An antibody Fv against a bacterial DUF4258 domain

An aspartate sits at the start of a strand in this bacterial DUF4258 domain-containing protein, with glutamates close by on either side. This acidic stretch, a neighboring helix and a proline-rich loop form the site considered here. All structures and binding outcomes below are computed predictions, and none has been measured.

The target sequence is: MVHRFTEHALRVLEERNILREWVELTIAEPDYEETKPDGTRHYIRSIEAYGSRYLRVVVNERSEPPKIVTVFFDRRVSRRSR

The starting Fv has a heavy chain (HC) and a light chain (LC): VH: QVQLQQSDAELVKPGASVKISCKASGYDFTSYMMHWAKQKPEQGLEWIGYINPEIDIIKYNEKFKGKATLTADKSSSTAYMQLNSLTSEDSAVYFCKRGSLNHWGQGTTLTVSS VL: DIQMTQSPASLSVSVGETVTITCRASENIYSYLAWYQQKQGKSPQLLVYAADILADGVPSRFSGSGSGTQYSLKINSLQSEDFGSYYCQHSYGGTRTFGGGTRLEIK

In silico complex, binder last:
Amino acid sequence: MVHRFTEHALRVLEERNILREWVELTIAEPDYEETKPDGTRHYIRSIEAYGSRYLRVVVNERSEPPKIVTVFFDRRVSRRSR
Amino acid sequence: QVQLQQSDAELVKPGASVKISCKASGYDFTSYMMHWAKQKPEQGLEWIGYINPEIDIIKYNEKFKGKATLTADKSSSTAYMQLNSLTSEDSAVYFCKRGSLNHWGQGTTLTVSS
Amino acid sequence: DIQMTQSPASLSVSVGETVTITCRASENIYSYLAWYQQKQGKSPQLLVYAADILADGVPSRFSGSGSGTQYSLKINSLQSEDFGSYYCQHSYGGTRTFGGGTRLEIK
Repeated sequence: MVHRFTEHALRVLEERNILREWVELTIAEPDYEETKPDGTRHYIRSIEAYGSRYLRVVVNERSEPPKIVTVFFDRRVSRRSR
Repeated sequence: QVQLQQSDAELVKPGASVKISCKASGYDFTSYMMHWAKQKPEQGLEWIGYINPEIDIIKYNEKFKGKATLTADKSSSTAYMQLNSLTSEDSAVYFCKRGSLNHWGQGTTLTVSS
Repeated sequence: DIQMTQSPASLSVSVGETVTITCRASENIYSYLAWYQQKQGKSPQLLVYAADILADGVPSRFSGSGSGTQYSLKINSLQSEDFGSYYCQHSYGGTRTFGGGTRLEIK
């Protein structure tokens, strides 16, 4: 699990108090998911324990093993342009 | 309380088409993908695909391309799955599922019989 | 397509016993693996995700393990409410495939 994160992503988890379990649950059971033009996979899930805000998890699935590149709460997901 | 209410059981003849509905309530329908799965009593679960109901982005399991067509109607908060060219192999229970685990429809039994 | 081979297909056990169910993927799925429990007439419920993380509210007698192509679900000290069907599912690469399922029957 830990070896799956970039150093940047690990720092973001610590600095923002994002639980690793939220990140893994978002990947496993996303509310929705998409592939971006740069080839990264984006997984999005509402986190009930954090005010039902939407967590976006960005994964480079072209690397072996796949790596979680960044994680953040995406305020724009609750808007119509999602 | 999230609810996914599926249409009633269907008995149809081979070669026909059927459209199964999944009406959502208790949440913002366009904020979650809708998944569909097939379950035969002795063969377990198969994932069919999902639809993003906001912008109609769809992904299919390759096995079901050409068999299943997923659509969504935002105004009625209803997702649909149409199954074409039915055979006895399509007899199963079909579930809709919101993008999180604990929100499944009750299932729709499809029986394809000559 | 990634195939999931689940075993055993069924198992008859007594309360208090320990059960292990296994899944093999046809190729590396990098721990993109979940375990589900389905009671008869009900929808599946998540038990384990990311191969080894327990879902909220799942008793600690359940545990997942594995990596690469080999994964297991273990139930220690089986309880009467644990009977039902169990499925693994991979989600690697944006597609999903379930294992064939294991029916757990109480002896």

Numbering is sequential along each chain, and antibody residues always carry HC or LC. In the starting model, HC Tyr32 lies against target Asp31, HC Met33 pairs with its backbone, and HC Lys97 and LC Arg96 form salt bridges with target Glu29 and Glu33, respectively. Light-chain tyrosines cover the helix and loop. Each variant is compared with the incumbent, the best design so far.

Against the target, HC S100A makes for a worse predicted binder. The serine, in CDR-H3, brushes target Glu29, Pro30, Asp31 and Arg45, whereas alanine only grazes Pro30. A hydroxyl plausibly suits these charged surroundings better than a methyl group. New hydrogen bonds elsewhere, including one from LC Tyr32 to target His3, do not compensate, and the serine stays.

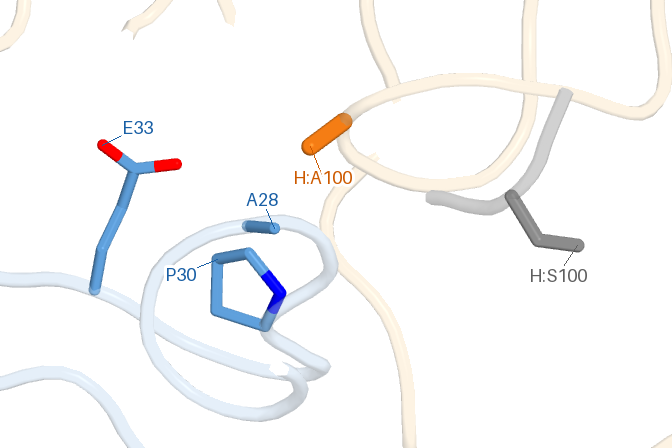
HC S100A near target Ala28, Pro30 and Glu33, with the old binder laid onto the new pose, the old side chain gray, the new one orange and target residues blue. Each close-up shows one of several predicted models, with close polar atoms joined by dashes; the text goes by what most predictions agree on, which may be fewer bonds.

With LC G94W, the Fv is predicted to bind far more loosely. This CDR-L3 glycine lies just within reach of target Glu33 and Arg41, and with tryptophan the complex cannot be placed reliably. The indole may be too large, or the loop may need glycine's backbone freedom. The mutation is dropped.

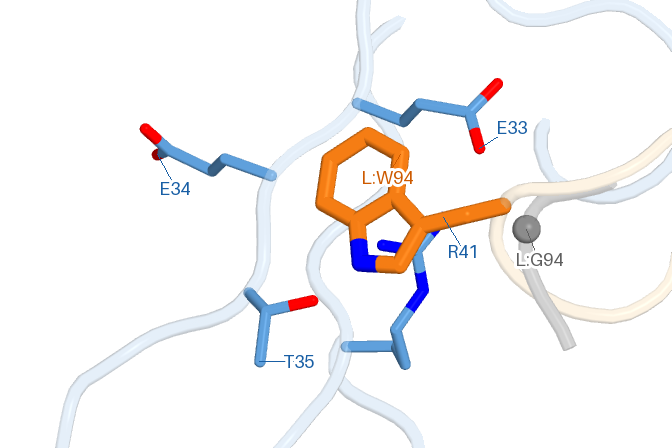
LC G94W laid onto the earlier pose, beside target Glu33, Glu34, Thr35 and Arg41.

The sequence containing LC A50N is expected to bind more loosely. In CDR-L2, alanine rests on Glu24 of the target helix. Asparagine meets target Ala28 instead, the Fv shifts, and LC Tyr49 also loses Glu24. The larger, polar side chain seems to disturb the seating on the helix, so alanine is kept.

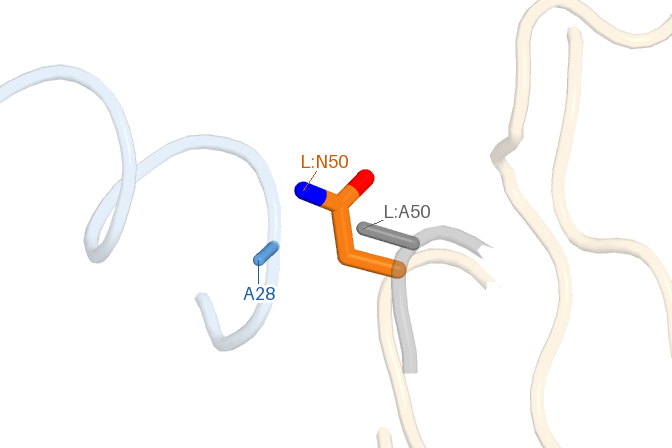
LC A50N and target Ala28, with the old binder laid onto the new pose.

Against the incumbent, HC S31E likely loses on binding by a wide margin. The CDR-H1 serine makes only glancing contact with target Asp31 and Arg82, and glutamate leaves no dependable model of the complex. Although the arginine might seem a partner, another carboxylate near the acidic strand is probably unwelcome. Serine remains.

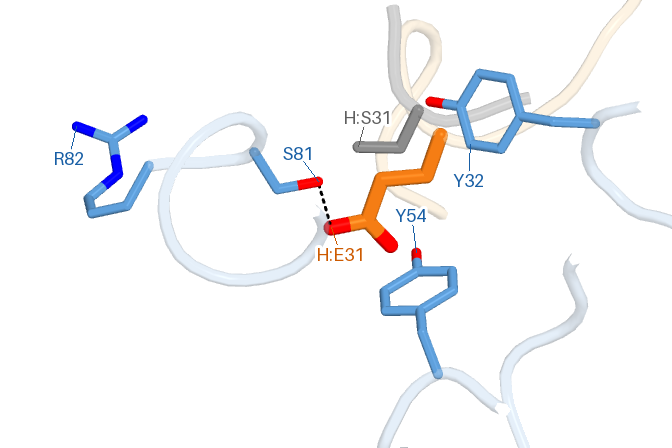
HC S31E with target Tyr32, Tyr54, Ser81 and Arg82.

LC G94Q makes for a much worse predicted binder. Glutamine could in principle hydrogen-bond to target Glu33 or Arg41, which the glycine skirts, but no reliable pose emerges. Since a flexible polar residue fares like an aromatic one, limited room or backbone geometry is the likelier cause, and glycine stays.

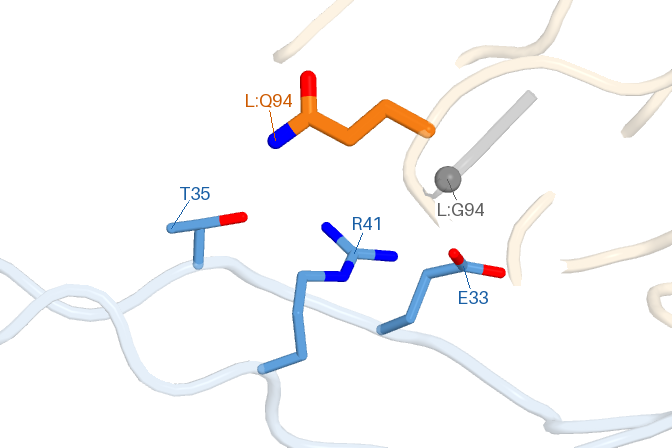
LC G94Q laid onto the earlier pose, beside target Glu33, Thr35 and Arg41.

With HC Y50K, predicted binding is far looser. The CDR-H2 tyrosine lies against target Glu33, and the lysine variant has no trustworthy pose. Opposite charges alone are evidently no guarantee: the ring's flat surface may matter, and lysine would add positive charge near target Arg41 and LC Arg96. The tyrosine is retained.

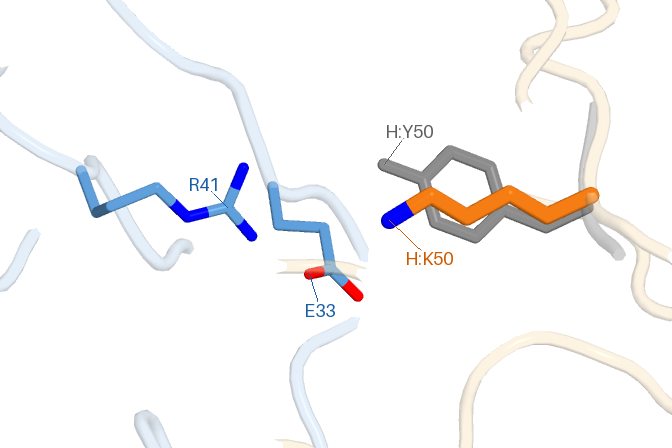
HC Y50K with target Glu33 and Arg41.

The sequence containing HC Y32H is predicted to bind more tightly. In CDR-H1, tyrosine simply rests against target Asp31, while histidine keeps that packing and adds a hydrogen bond. HC Ser100 now bonds to Asp31 too, and LC Tyr92 engages target Glu61. A compact ring bearing a donor appears well matched to the carboxylate. This variant becomes the incumbent.

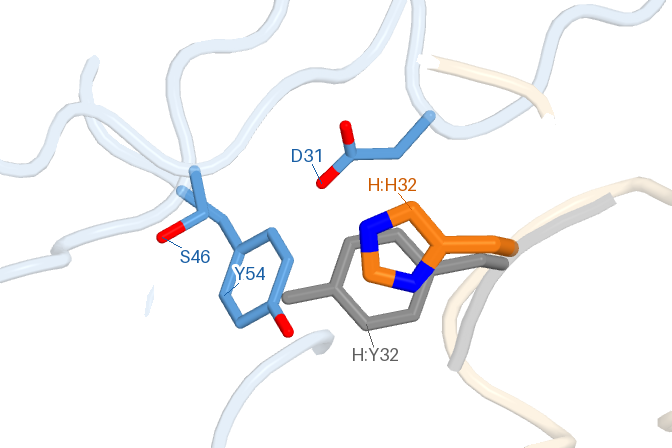
HC Y32H with target Asp31, Ser46 and Tyr54.

Against the new incumbent, HC L101G likely wins on binding. The CDR-H3 leucine touches target Arg45 and bonds through its backbone to target Glu29. Glycine gives up the former and keeps the latter, while LC Tyr30 gains packing on target Glu64. The contacts do not fully explain the gain, though removing a hydrophobic group from between charged residues may help. The mutation is carried forward alongside HC Y32H.

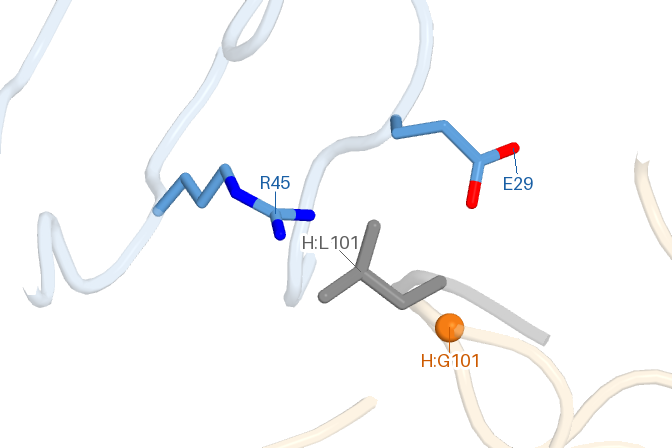
HC L101G with target Glu29 and Arg45.

LC Y30S makes for a far worse predicted binder. This CDR-L1 tyrosine spreads across target Val2, Glu64, Pro65 and Pro66 and hydrogen-bonds to Glu64. Serine retains only Pro66, and LC Tyr92 loses its packing on target Glu61. A hydroxyl without the ring apparently cannot span this surface, so tyrosine stays.

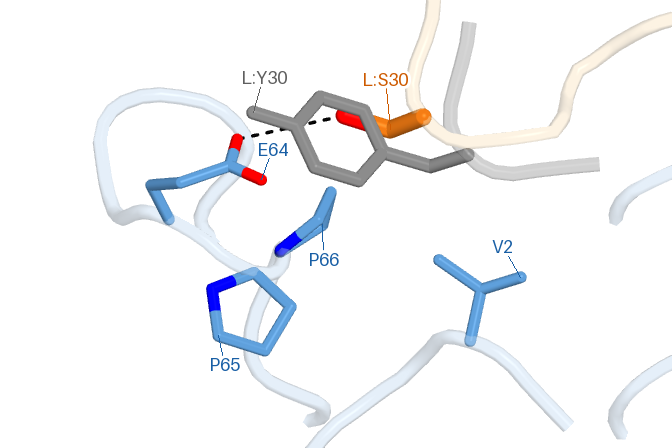
LC Y30S with target Val2, Glu64, Pro65 and Pro66.

With HC S31D, the Fv is expected to bind more loosely. Serine now lightly touches target Asp31, Tyr32, Tyr54 and Ser81. Aspartate packs against Ser81 and makes a backbone hydrogen bond to target Tyr32, but LC Tyr30 loses packing on target Glu64, and LC Leu46 on target Glu29. As with glutamate, negative charge may cost more than the local gains return. The incumbent stands.

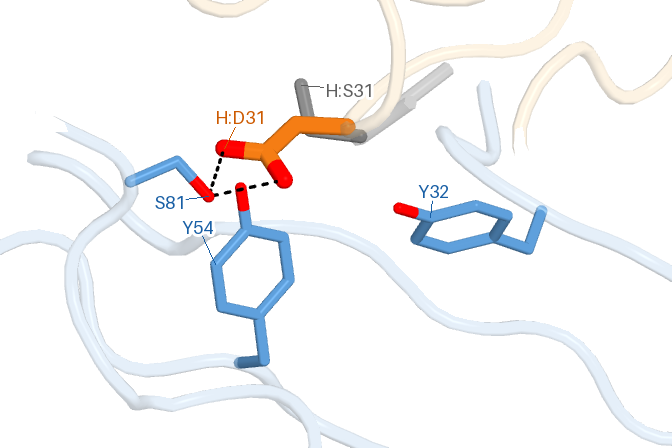
HC S31D with target Tyr32, Tyr54 and Ser81.

The sequence containing LC Y30L is predicted to bind far more loosely. Like serine, leucine keeps only target Pro66 and forfeits Val2, Glu64 and Pro65. Hydrophobicity is therefore no substitute, which suggests a need for the length and flat face of an aromatic ring, a common partner for proline. Leucine is rejected.

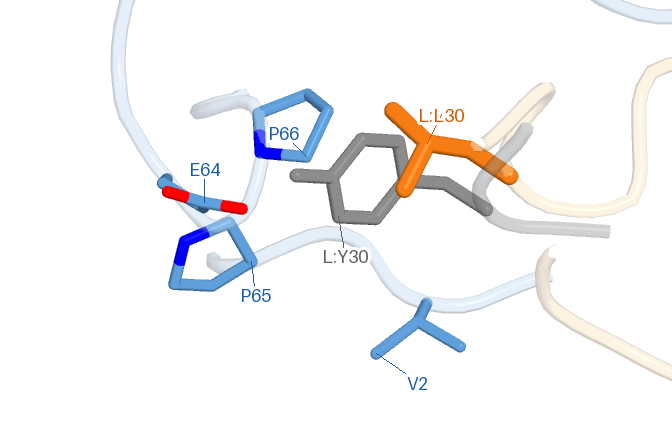
LC Y30L with target Val2, Glu64, Pro65 and Pro66.

Against the incumbent, HC S31T likely ties on binding. Threonine makes the same faint contacts as serine with target Asp31, Tyr32, Tyr54 and Ser81. Tolerance of this neutral residue supports charge as the trouble with the acidic ones. With nothing gained, serine is kept.

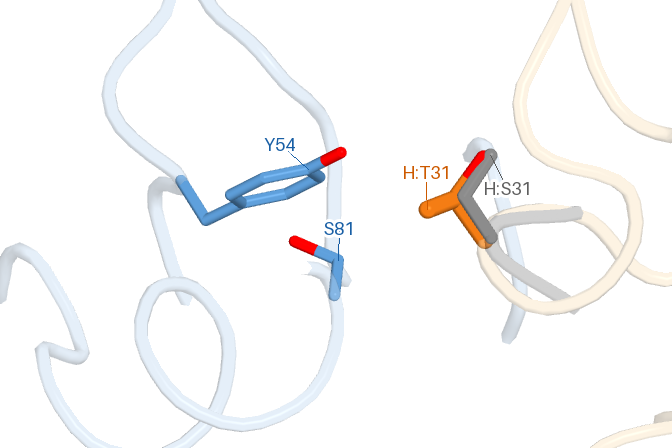
HC S31T with target Tyr54 and Ser81.

LC Y32H makes for a much worse predicted binder. This CDR-L1 tyrosine nestles among target Met1, His3, Ile27 and Glu61, hydrogen-bonding to His3 and Glu61. With histidine there is no credible pose, perhaps because the shorter ring cannot bridge these partners. The exchange that suits the heavy chain does not transfer, and tyrosine remains.

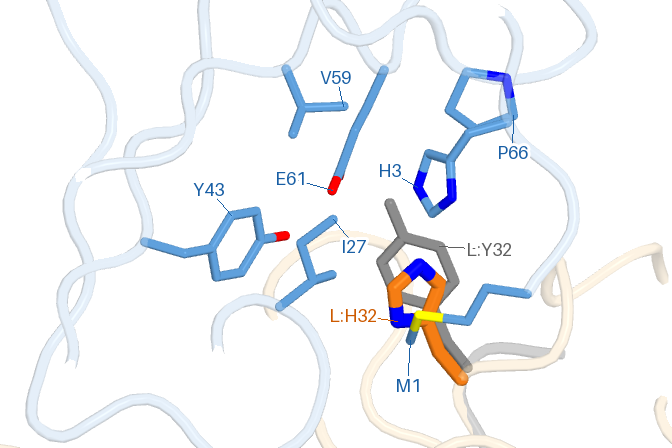
LC Y32H laid onto the earlier pose, among target Met1, His3, Ile27, Tyr43, Val59, Glu61 and Pro66.

With LC G93L, predicted binding is about that of the incumbent. The CDR-L3 glycine bonds through its backbone to target Glu61, and leucine packs against that residue instead, while LC Tyr30 loses its hydrogen bond to target Glu64. The trade looks even. Unlike its neighbor, this position accepts bulk, but the mutation is not adopted.

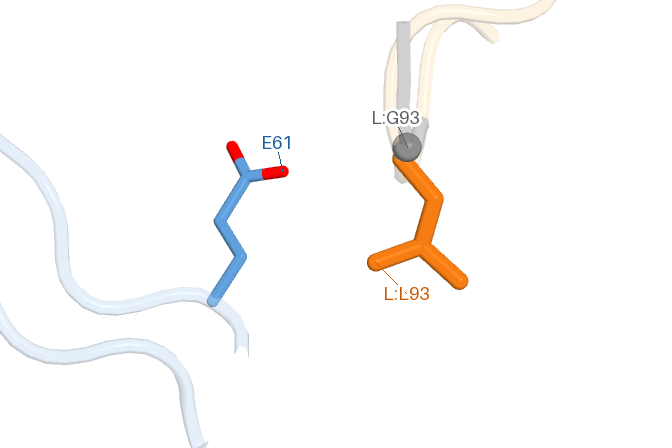
LC G93L with target Glu61.

The sequence containing HC G99A is predicted to bind more tightly. Glycine in CDR-H3 only skims target Glu29, Pro30 and Asp31, whereas alanine packs against Asp31. The backbones of HC Thr30 and HC Ser31 bond to target Tyr32, and the HC His32 bond to Asp31, which comes and goes between models, is present. LC Tyr30 loses target Glu64. The methyl group may fill a small gap and steady the loop, and it is kept.

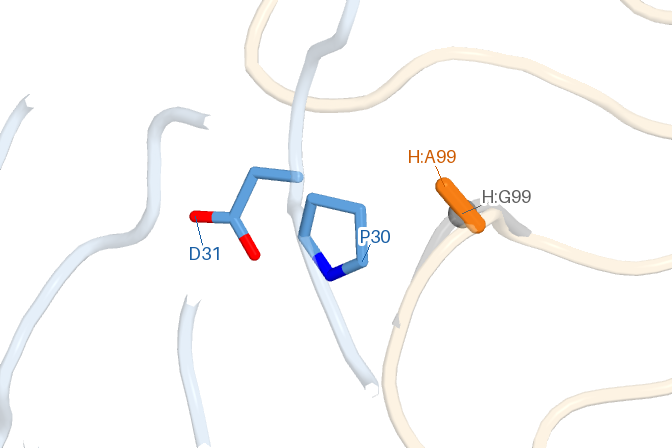
HC G99A with target Pro30 and Asp31.

The best design overall combines HC Y32H, L101G and G99A with the original light chain. It has a confidently modelled interface and is predicted to bind far better than the starting Fv.

Its sequence is: VH: QVQLQQSDAELVKPGASVKISCKASGYDFTSHMMHWAKQKPEQGLEWIGYINPEIDIIKYNEKFKGKATLTADKSSSTAYMQLNSLTSEDSAVYFCKRASGNHWGQGTTLTVSS VL: DIQMTQSPASLSVSVGETVTITCRASENIYSYLAWYQQKQGKSPQLLVYAADILADGVPSRFSGSGSGTQYSLKINSLQSEDFGSYYCQHSYGGTRTFGGGTRLEIK

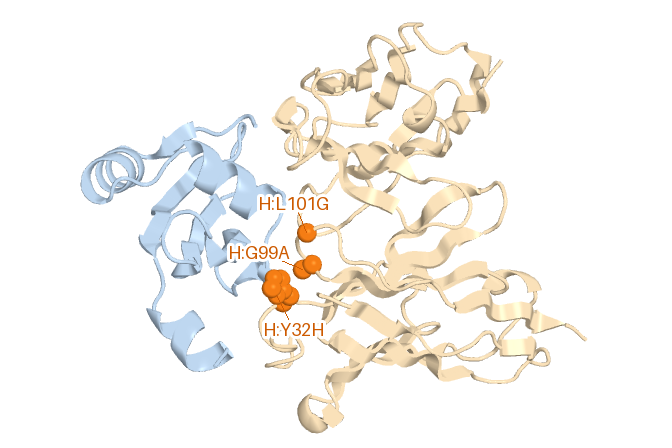
The whole final complex, with the target pale blue, the Fv pale orange and the side chains that differ from the start as orange spheres.

The predictions favor compact residues around target Glu29 and Asp31: HC His32 and HC Ser100 to offer hydrogen bonds, HC Ala99 for close packing, and HC Gly101, whose backbone meets Glu29. Beside target Glu33, they favor HC Tyr50 over lysine, with LC Arg96 supplying the salt bridge. The target's N-terminus and proline-rich loop call for the broad rings of LC Tyr30 and LC Tyr32, although the hydrogen bond to target Glu64 appears dispensable. Small residues are preferred at LC Ala50 and LC Gly94, and a neutral serine or threonine at HC position 31. The changes to avoid are added negative charge there, bulk at LC position 94, and shortening either CDR-L1 tyrosine.